Interviewer: The target is a DUF3253 domain-containing protein from Pleosporales.

Target sequence: MAIDDAQRDIVTRHADRLLTARDYPKTICPSEVARALSPAELSTLNAPDWRSTMDAIRAVVWEKREAGEVEVLQKGEVVRVERLEEIKGPMRVRLVKE

Starting minibinder: NPLFRYYFNRYQQAKSEEEREAVVREARRARRARRGLAGERVSEREREREEDEVQYWLMLALEEGGEEEAARALFA

Folding the sequences together gives this model.
């Protein structure tokens, strides 16, 4: 789903909160962000349920990865692919270690 | 598969990340027991890899509805 700036801010707030609360090298997953959305936030996102927000959340995560803010992992290994559509299956996310 | 259903239901119903992590640890132990590996020592790194794999499959079922695939991968 395509989202506007206000909708993106909602997703980013939850993602940032969860990412900063999780000590390196531990990770979060996009579904934690989706499941943190309130009913009012889901309505603002035009989402009938938390699962329908997953594509938008994965896109926000990928933007953070491209900006160098997070790394994305699958099965404990940092992924090296260049585009989000190359990801198959669930992903984990963590802040890049300083 | 009754083992998968048990652990996935608990993973789905968990109210905190700590609860989900506990489910993953328990599912890993059950998976090892089913494979005849109960009681074998493994390094912390190997344990973490196994937990990451278990979590991957539980997340697949949760996020994408791949329950049959996850059940086979974990408990076939």

Designer: All structures and binding effects here are computational predictions, not experimental measurements.

Interviewer: What happens when binder Gln55 goes to Arg and Glu63 to Gln?

Designer: Predicted binding is much weaker, with no reliable pose. Glu63, on the binder's third helix, hydrogen-bonds to target Ser31 and pairs with Arg58. Gln gives up that charge, while Arg55 adds a positive one near target Arg92. Either could be responsible.

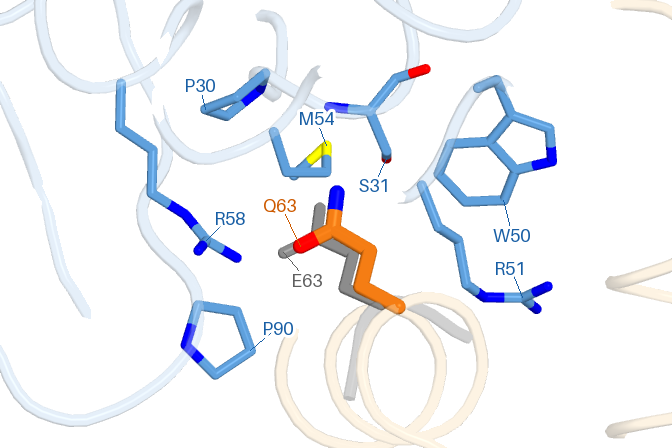
Glu63 to Gln near target Ser31, Met54 and Arg58, overlaid on the earlier pose, with the old side chain gray, the new orange and target residues blue. Each close-up shows one of several predicted models, with close polar atoms joined by dashes; the text follows the consensus of the predictions, so the two can differ.

Interviewer: And Glu64 to Asp?

Designer: Computed binding is essentially unchanged. The shorter acid still forms the salt bridge to target Arg58. The starting design stays.

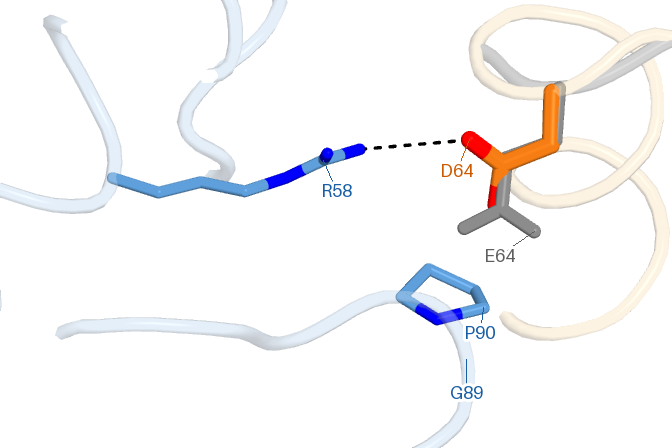
Glu64 to Asp beside target Arg58.

Interviewer: What about Arg20 to Trp, Trp57 to Glu and Gly66 to Glu?

Designer: Predicted affinity increases, making this the best design so far. On the second helix, Arg20 sits near the like-charged target Arg35; Trp removes that charge and rests against target Glu32. Binder Glu17 also moves away from Glu32 and trades its salt bridge with target Arg92 for one with Lys26. Neither new glutamate makes a lasting contact. Relieving repulsion plausibly helps, but no substitution is isolated.

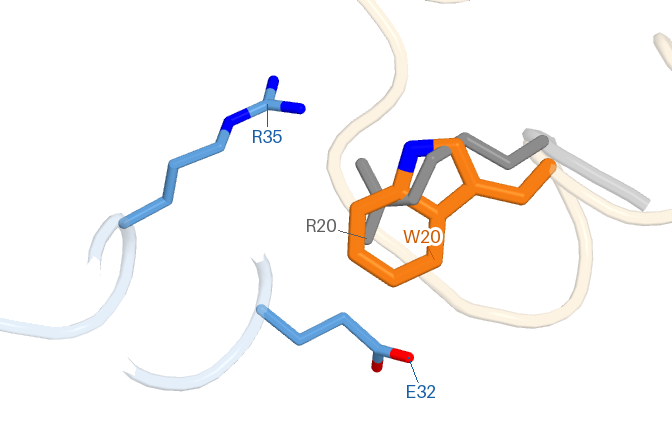
Arg20 to Trp beside target Glu32 and Arg35.

Interviewer: On that design, Glu17 to Asp, Leu60 to Lys and Glu64 to Arg?

Designer: The mutant scores far below it and has no dependable pose. Shortening Glu17 may strain its salt bridges to target Arg22 and Lys26. Lys60 puts a charge where leucine lies against target Pro90, and Arg64 puts one near target Arg58. Their effects can't be separated.

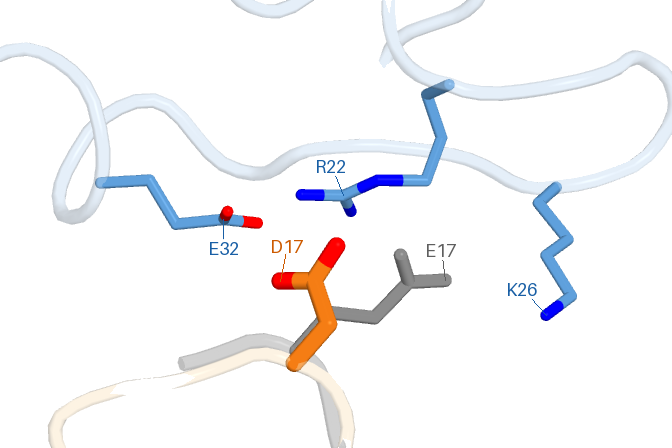
Glu17 to Asp near target Arg22 and Lys26, overlaid on the earlier pose.

Interviewer: How about Glu17 to Ile with Glu21 to Ala?

Designer: Computed binding goes down sharply, and the binder's placement becomes uncertain. Both glutamates pair with target Lys26, and Glu17 also with Arg22. Nonpolar replacements can't form those bridges, which probably explains the loss.

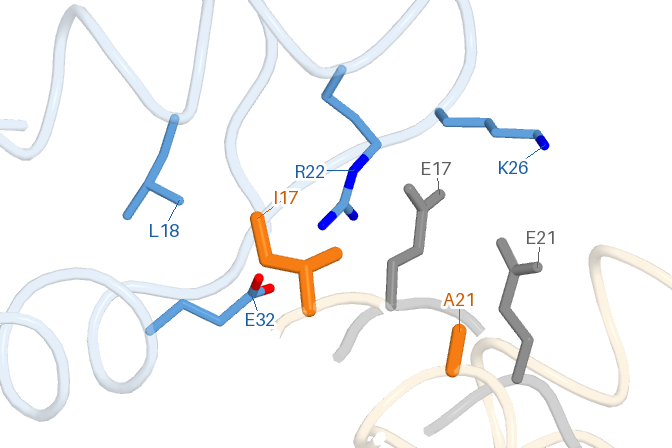
Glu17 to Ile and Glu21 to Ala near target Arg22 and Lys26.

Interviewer: Glu21 to Arg and Glu64 to Lys?

Designer: The pair is predicted to impair binding severely, leaving no clear pose. Position 21 faces target Lys26 and position 64 lies near target Arg58, so either charge reversal could bring repulsion.

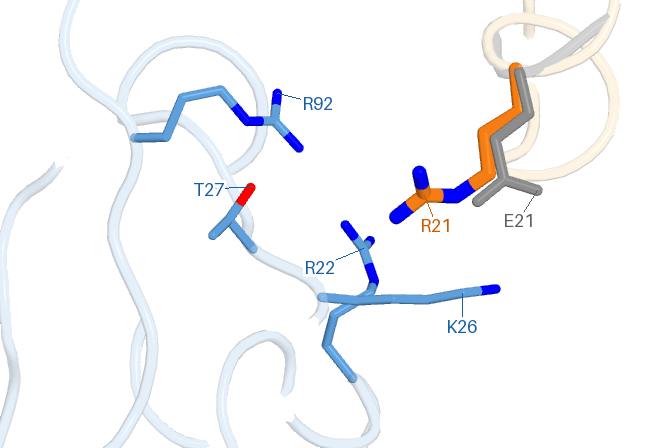
Glu21 to Arg near target Arg22 and Lys26, overlaid on the earlier pose.

Interviewer: What does Leu62 to Tyr do?

Designer: Predicted affinity decreases greatly, and no convincing complex emerges. Leu62 nestles against target Trp50 while making a backbone hydrogen bond with Arg51. A larger, rigid ring may not fit there.

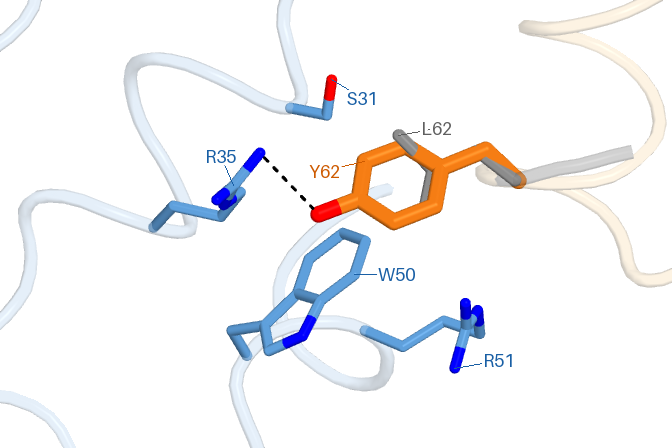
Leu62 to Tyr beside target Trp50 and Arg51.

Interviewer: And Tyr11 to Trp with Glu17 to Arg?

Designer: Predicted binding is far weaker, without a settled pose. Tyr11, on the first helix, only grazes target Arg35. Reversing Glu17's charge beside target Arg22 and Lys26 is the likelier cause, though the tryptophan could contribute.

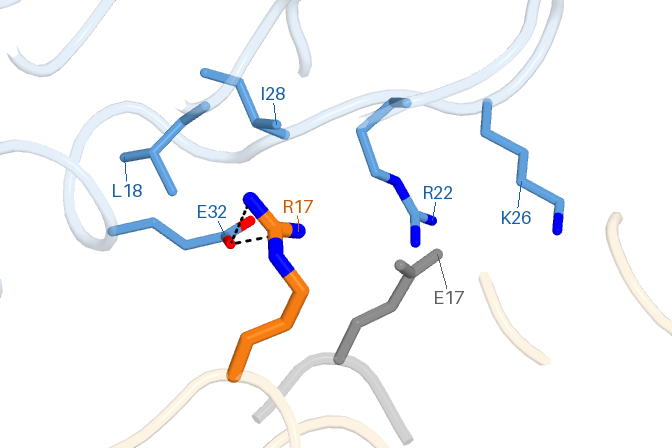
Glu17 to Arg near target Arg22 and Lys26.

Interviewer: What about Asp52 to Thr?

Designer: Computed binding goes up, and this becomes the best design so far. Both residues lean on target Lys75 from the third helix, while binder Gln55 loosens its contact with target Arg92. The contacts don't explain the gain.

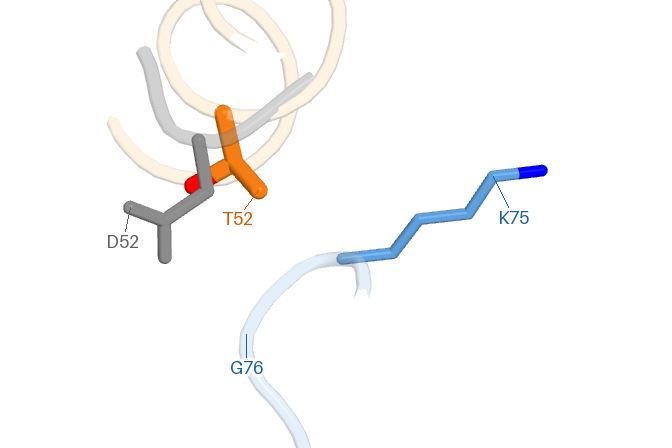
Asp52 to Thr beside target Lys75 and Gly76.

Interviewer: With Thr52 in place, Gln55 to Asp?

Designer: It scores far below, with no trustworthy pose. Gln55 only brushes target Arg92, and an acid would seem to suit that neighbor, so the contacts offer no explanation.

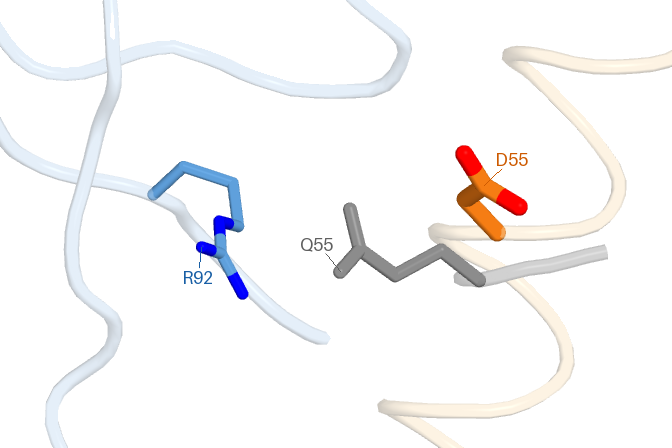
Gln55 to Asp near target Arg92, overlaid on the earlier pose.

Interviewer: And Thr52 to Asn together with Gln55 to Asp?

Designer: Predicted binding is stronger, and both carry forward. Asn52 touches target Gly76 as well as Lys75, and Asp55 forms a salt bridge with Arg92. Binder Tyr11 gains a hydrogen bond to that arginine, and binder Tyr56 gains one to the backbone of target Lys88. Asp55 thus fares very differently beside Asn than beside Thr. Asn may let the helix settle so the bridge can form, but it isn't tested alone.

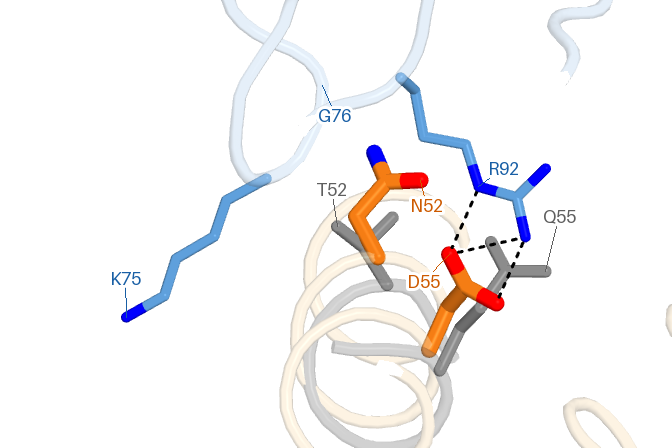
Thr52 to Asn and Gln55 to Asp with target Lys75, Gly76 and Arg92.

Interviewer: Pro2 to Ala and Arg45 to Glu?

Designer: Predicted affinity holds about level. Neither position keeps contact with the target, before or after, and the substitutions aren't kept.

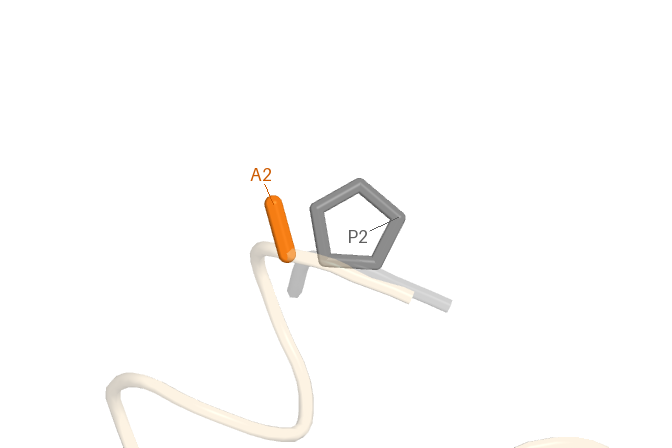
Pro2 to Ala, with no target residue close enough to draw.

Interviewer: What about Tyr56 to Phe, Met59 to Tyr and Leu62 to Met?

Designer: Computed binding goes far down, and the pose is unresolved. Phe lacks the hydroxyl that can bond to target Lys88's backbone. Tyr59 may crowd the space methionine fills among target Cys29, Pro90 and Arg92, and Met62 changes the shape offered to target Trp50. Any of these could matter.

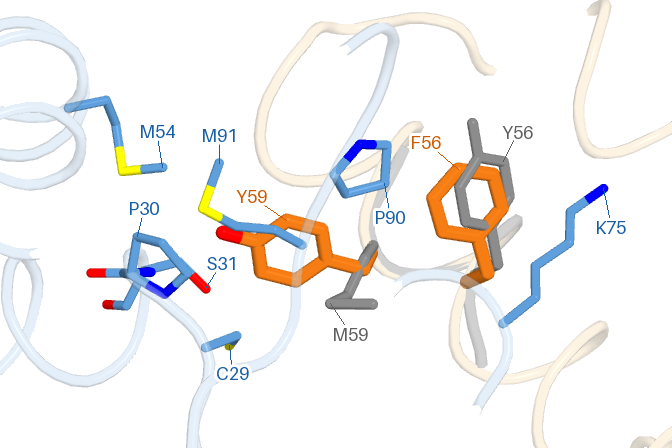
Met59 to Tyr and Tyr56 to Phe near target Cys29, Lys75 and Pro90, overlaid on the earlier pose.

Interviewer: Glu21 to Ser, Asn52 to Gln and Tyr56 to Asp?

Designer: Together they are predicted to impair binding greatly, with no reliable placement. Ser can't keep the salt bridge to target Lys26, Gln is longer than the Asn beside target Gly76, and Asp removes the ring covering target Lys75, Gly89 and Pro90. The blame can't be assigned to one.

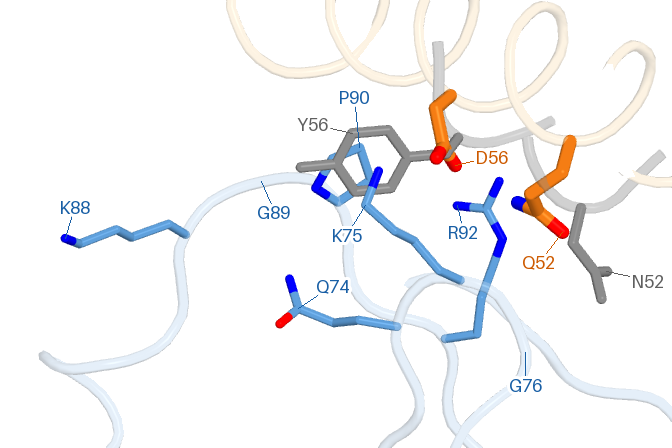
Tyr56 to Asp and Asn52 to Gln near target Lys75, Gly76 and Pro90.

Interviewer: And Asn52 to Gly?

Designer: Predicted affinity decreases steeply. Asn sits against target Lys75 and Gly76, whereas Gly hardly reaches Lys75. A side chain seems needed here, and glycine may also loosen the helix.

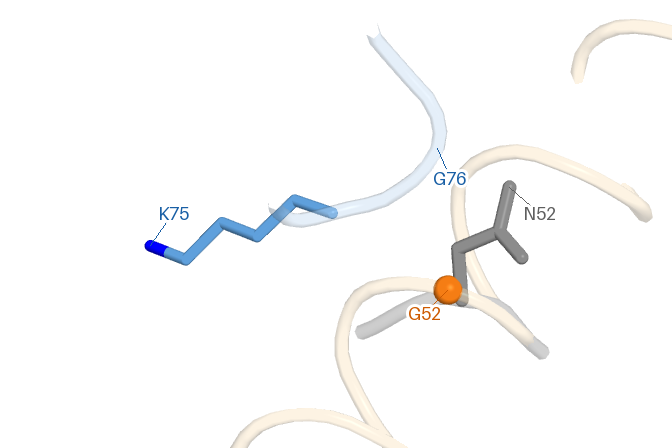
Asn52 to Gly beside target Lys75 and Gly76.

Interviewer: What does Ala14 to Val do?

Designer: It scores about the same as the best design so far, which stays. This loop position makes no persistent target contact with either side chain.

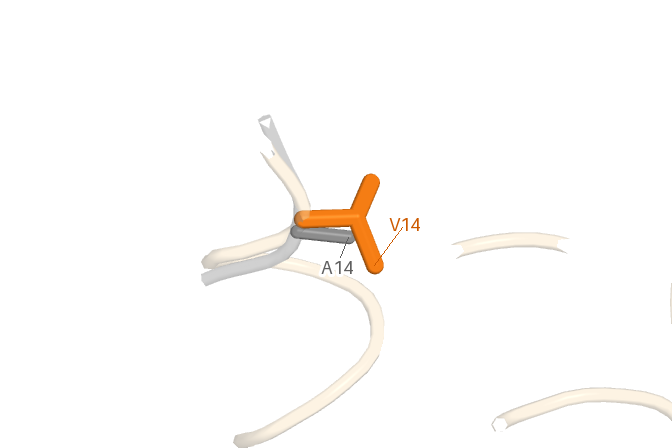
Ala14 to Val, with no target residue close enough to draw.

Interviewer: Glu63 to Asp?

Designer: Predicted binding is much weaker. In this design Glu63 hydrogen-bonds to both the side chain and backbone of target Ser31. Asp still touches target Met54 and gains a salt bridge to Arg58, but loses Ser31. Reach appears to matter here, beyond charge alone.

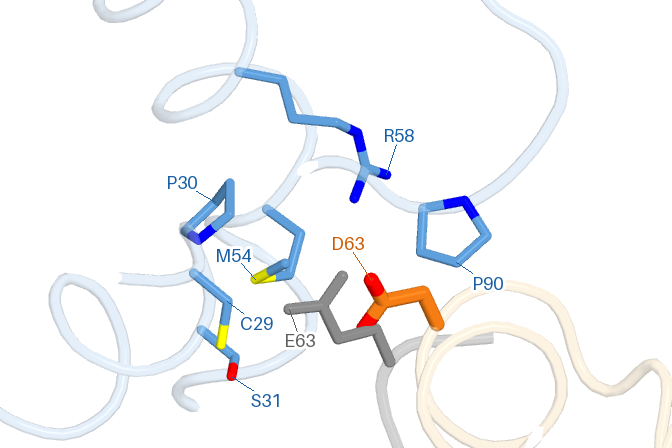
Glu63 to Asp near target Ser31, Met54 and Arg58.

Interviewer: And Met59 to Asp?

Designer: Computed binding goes down. Asp keeps touching target Pro90 and forms a salt bridge with Arg92, but gives up methionine's packing against Cys29 and Arg92. Binder Glu63 also loses its bond to target Ser31's backbone, and binder Glu64 its bridge to target Arg58. The new charge pair apparently can't repay those losses.

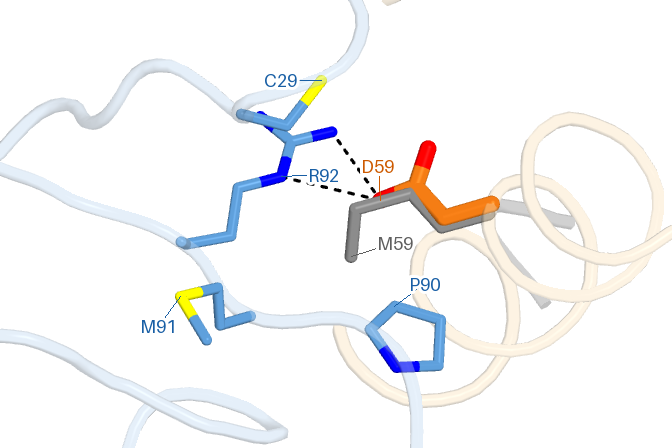
Met59 to Asp near target Cys29, Pro90 and Arg92.

Interviewer: Which design is best overall?

Designer: The one carrying Arg20 to Trp, Asp52 to Asn, Gln55 to Asp, Trp57 to Glu and Gly66 to Glu. Its predicted binding is far stronger than the starting design's, with a confidently modelled interface.

Final sequence: NPLFRYYFNRYQQAKSEEEWEAVVREARRARRARRGLAGERVSEREREREENEVDYELMLALEEGEEEEAARALFA

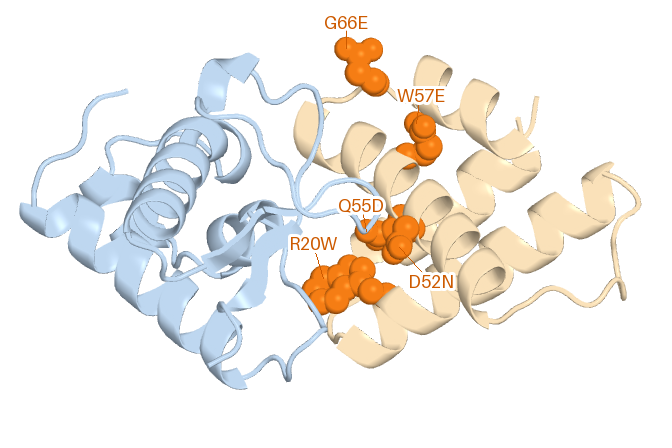
The final complex, with the target pale blue, the binder pale orange and side chains that differ from the start as orange spheres.

Interviewer: What does this target want from a binder?

Designer: The predictions favor acids facing its basic residues: Glu17 and Glu21 toward target Arg22 and Lys26, an acid at 64 toward Arg58, and Asp55 toward Arg92 when accompanied by Asn52. Position 63 favors glutamate, long enough to reach target Ser31.

They also favor close packing along the third helix, with Tyr56, Met59 and Leu60 around target Pro90 and Leu62 against Trp50. Trp20 against target Glu32 fits too, though its own contribution is unproven.

The predictions argue against positive charges facing the target's arginines and lysines, glycine at 52, a bulky ring at 62, and shortening Met59 or Glu63 to Asp, even when that creates a salt bridge.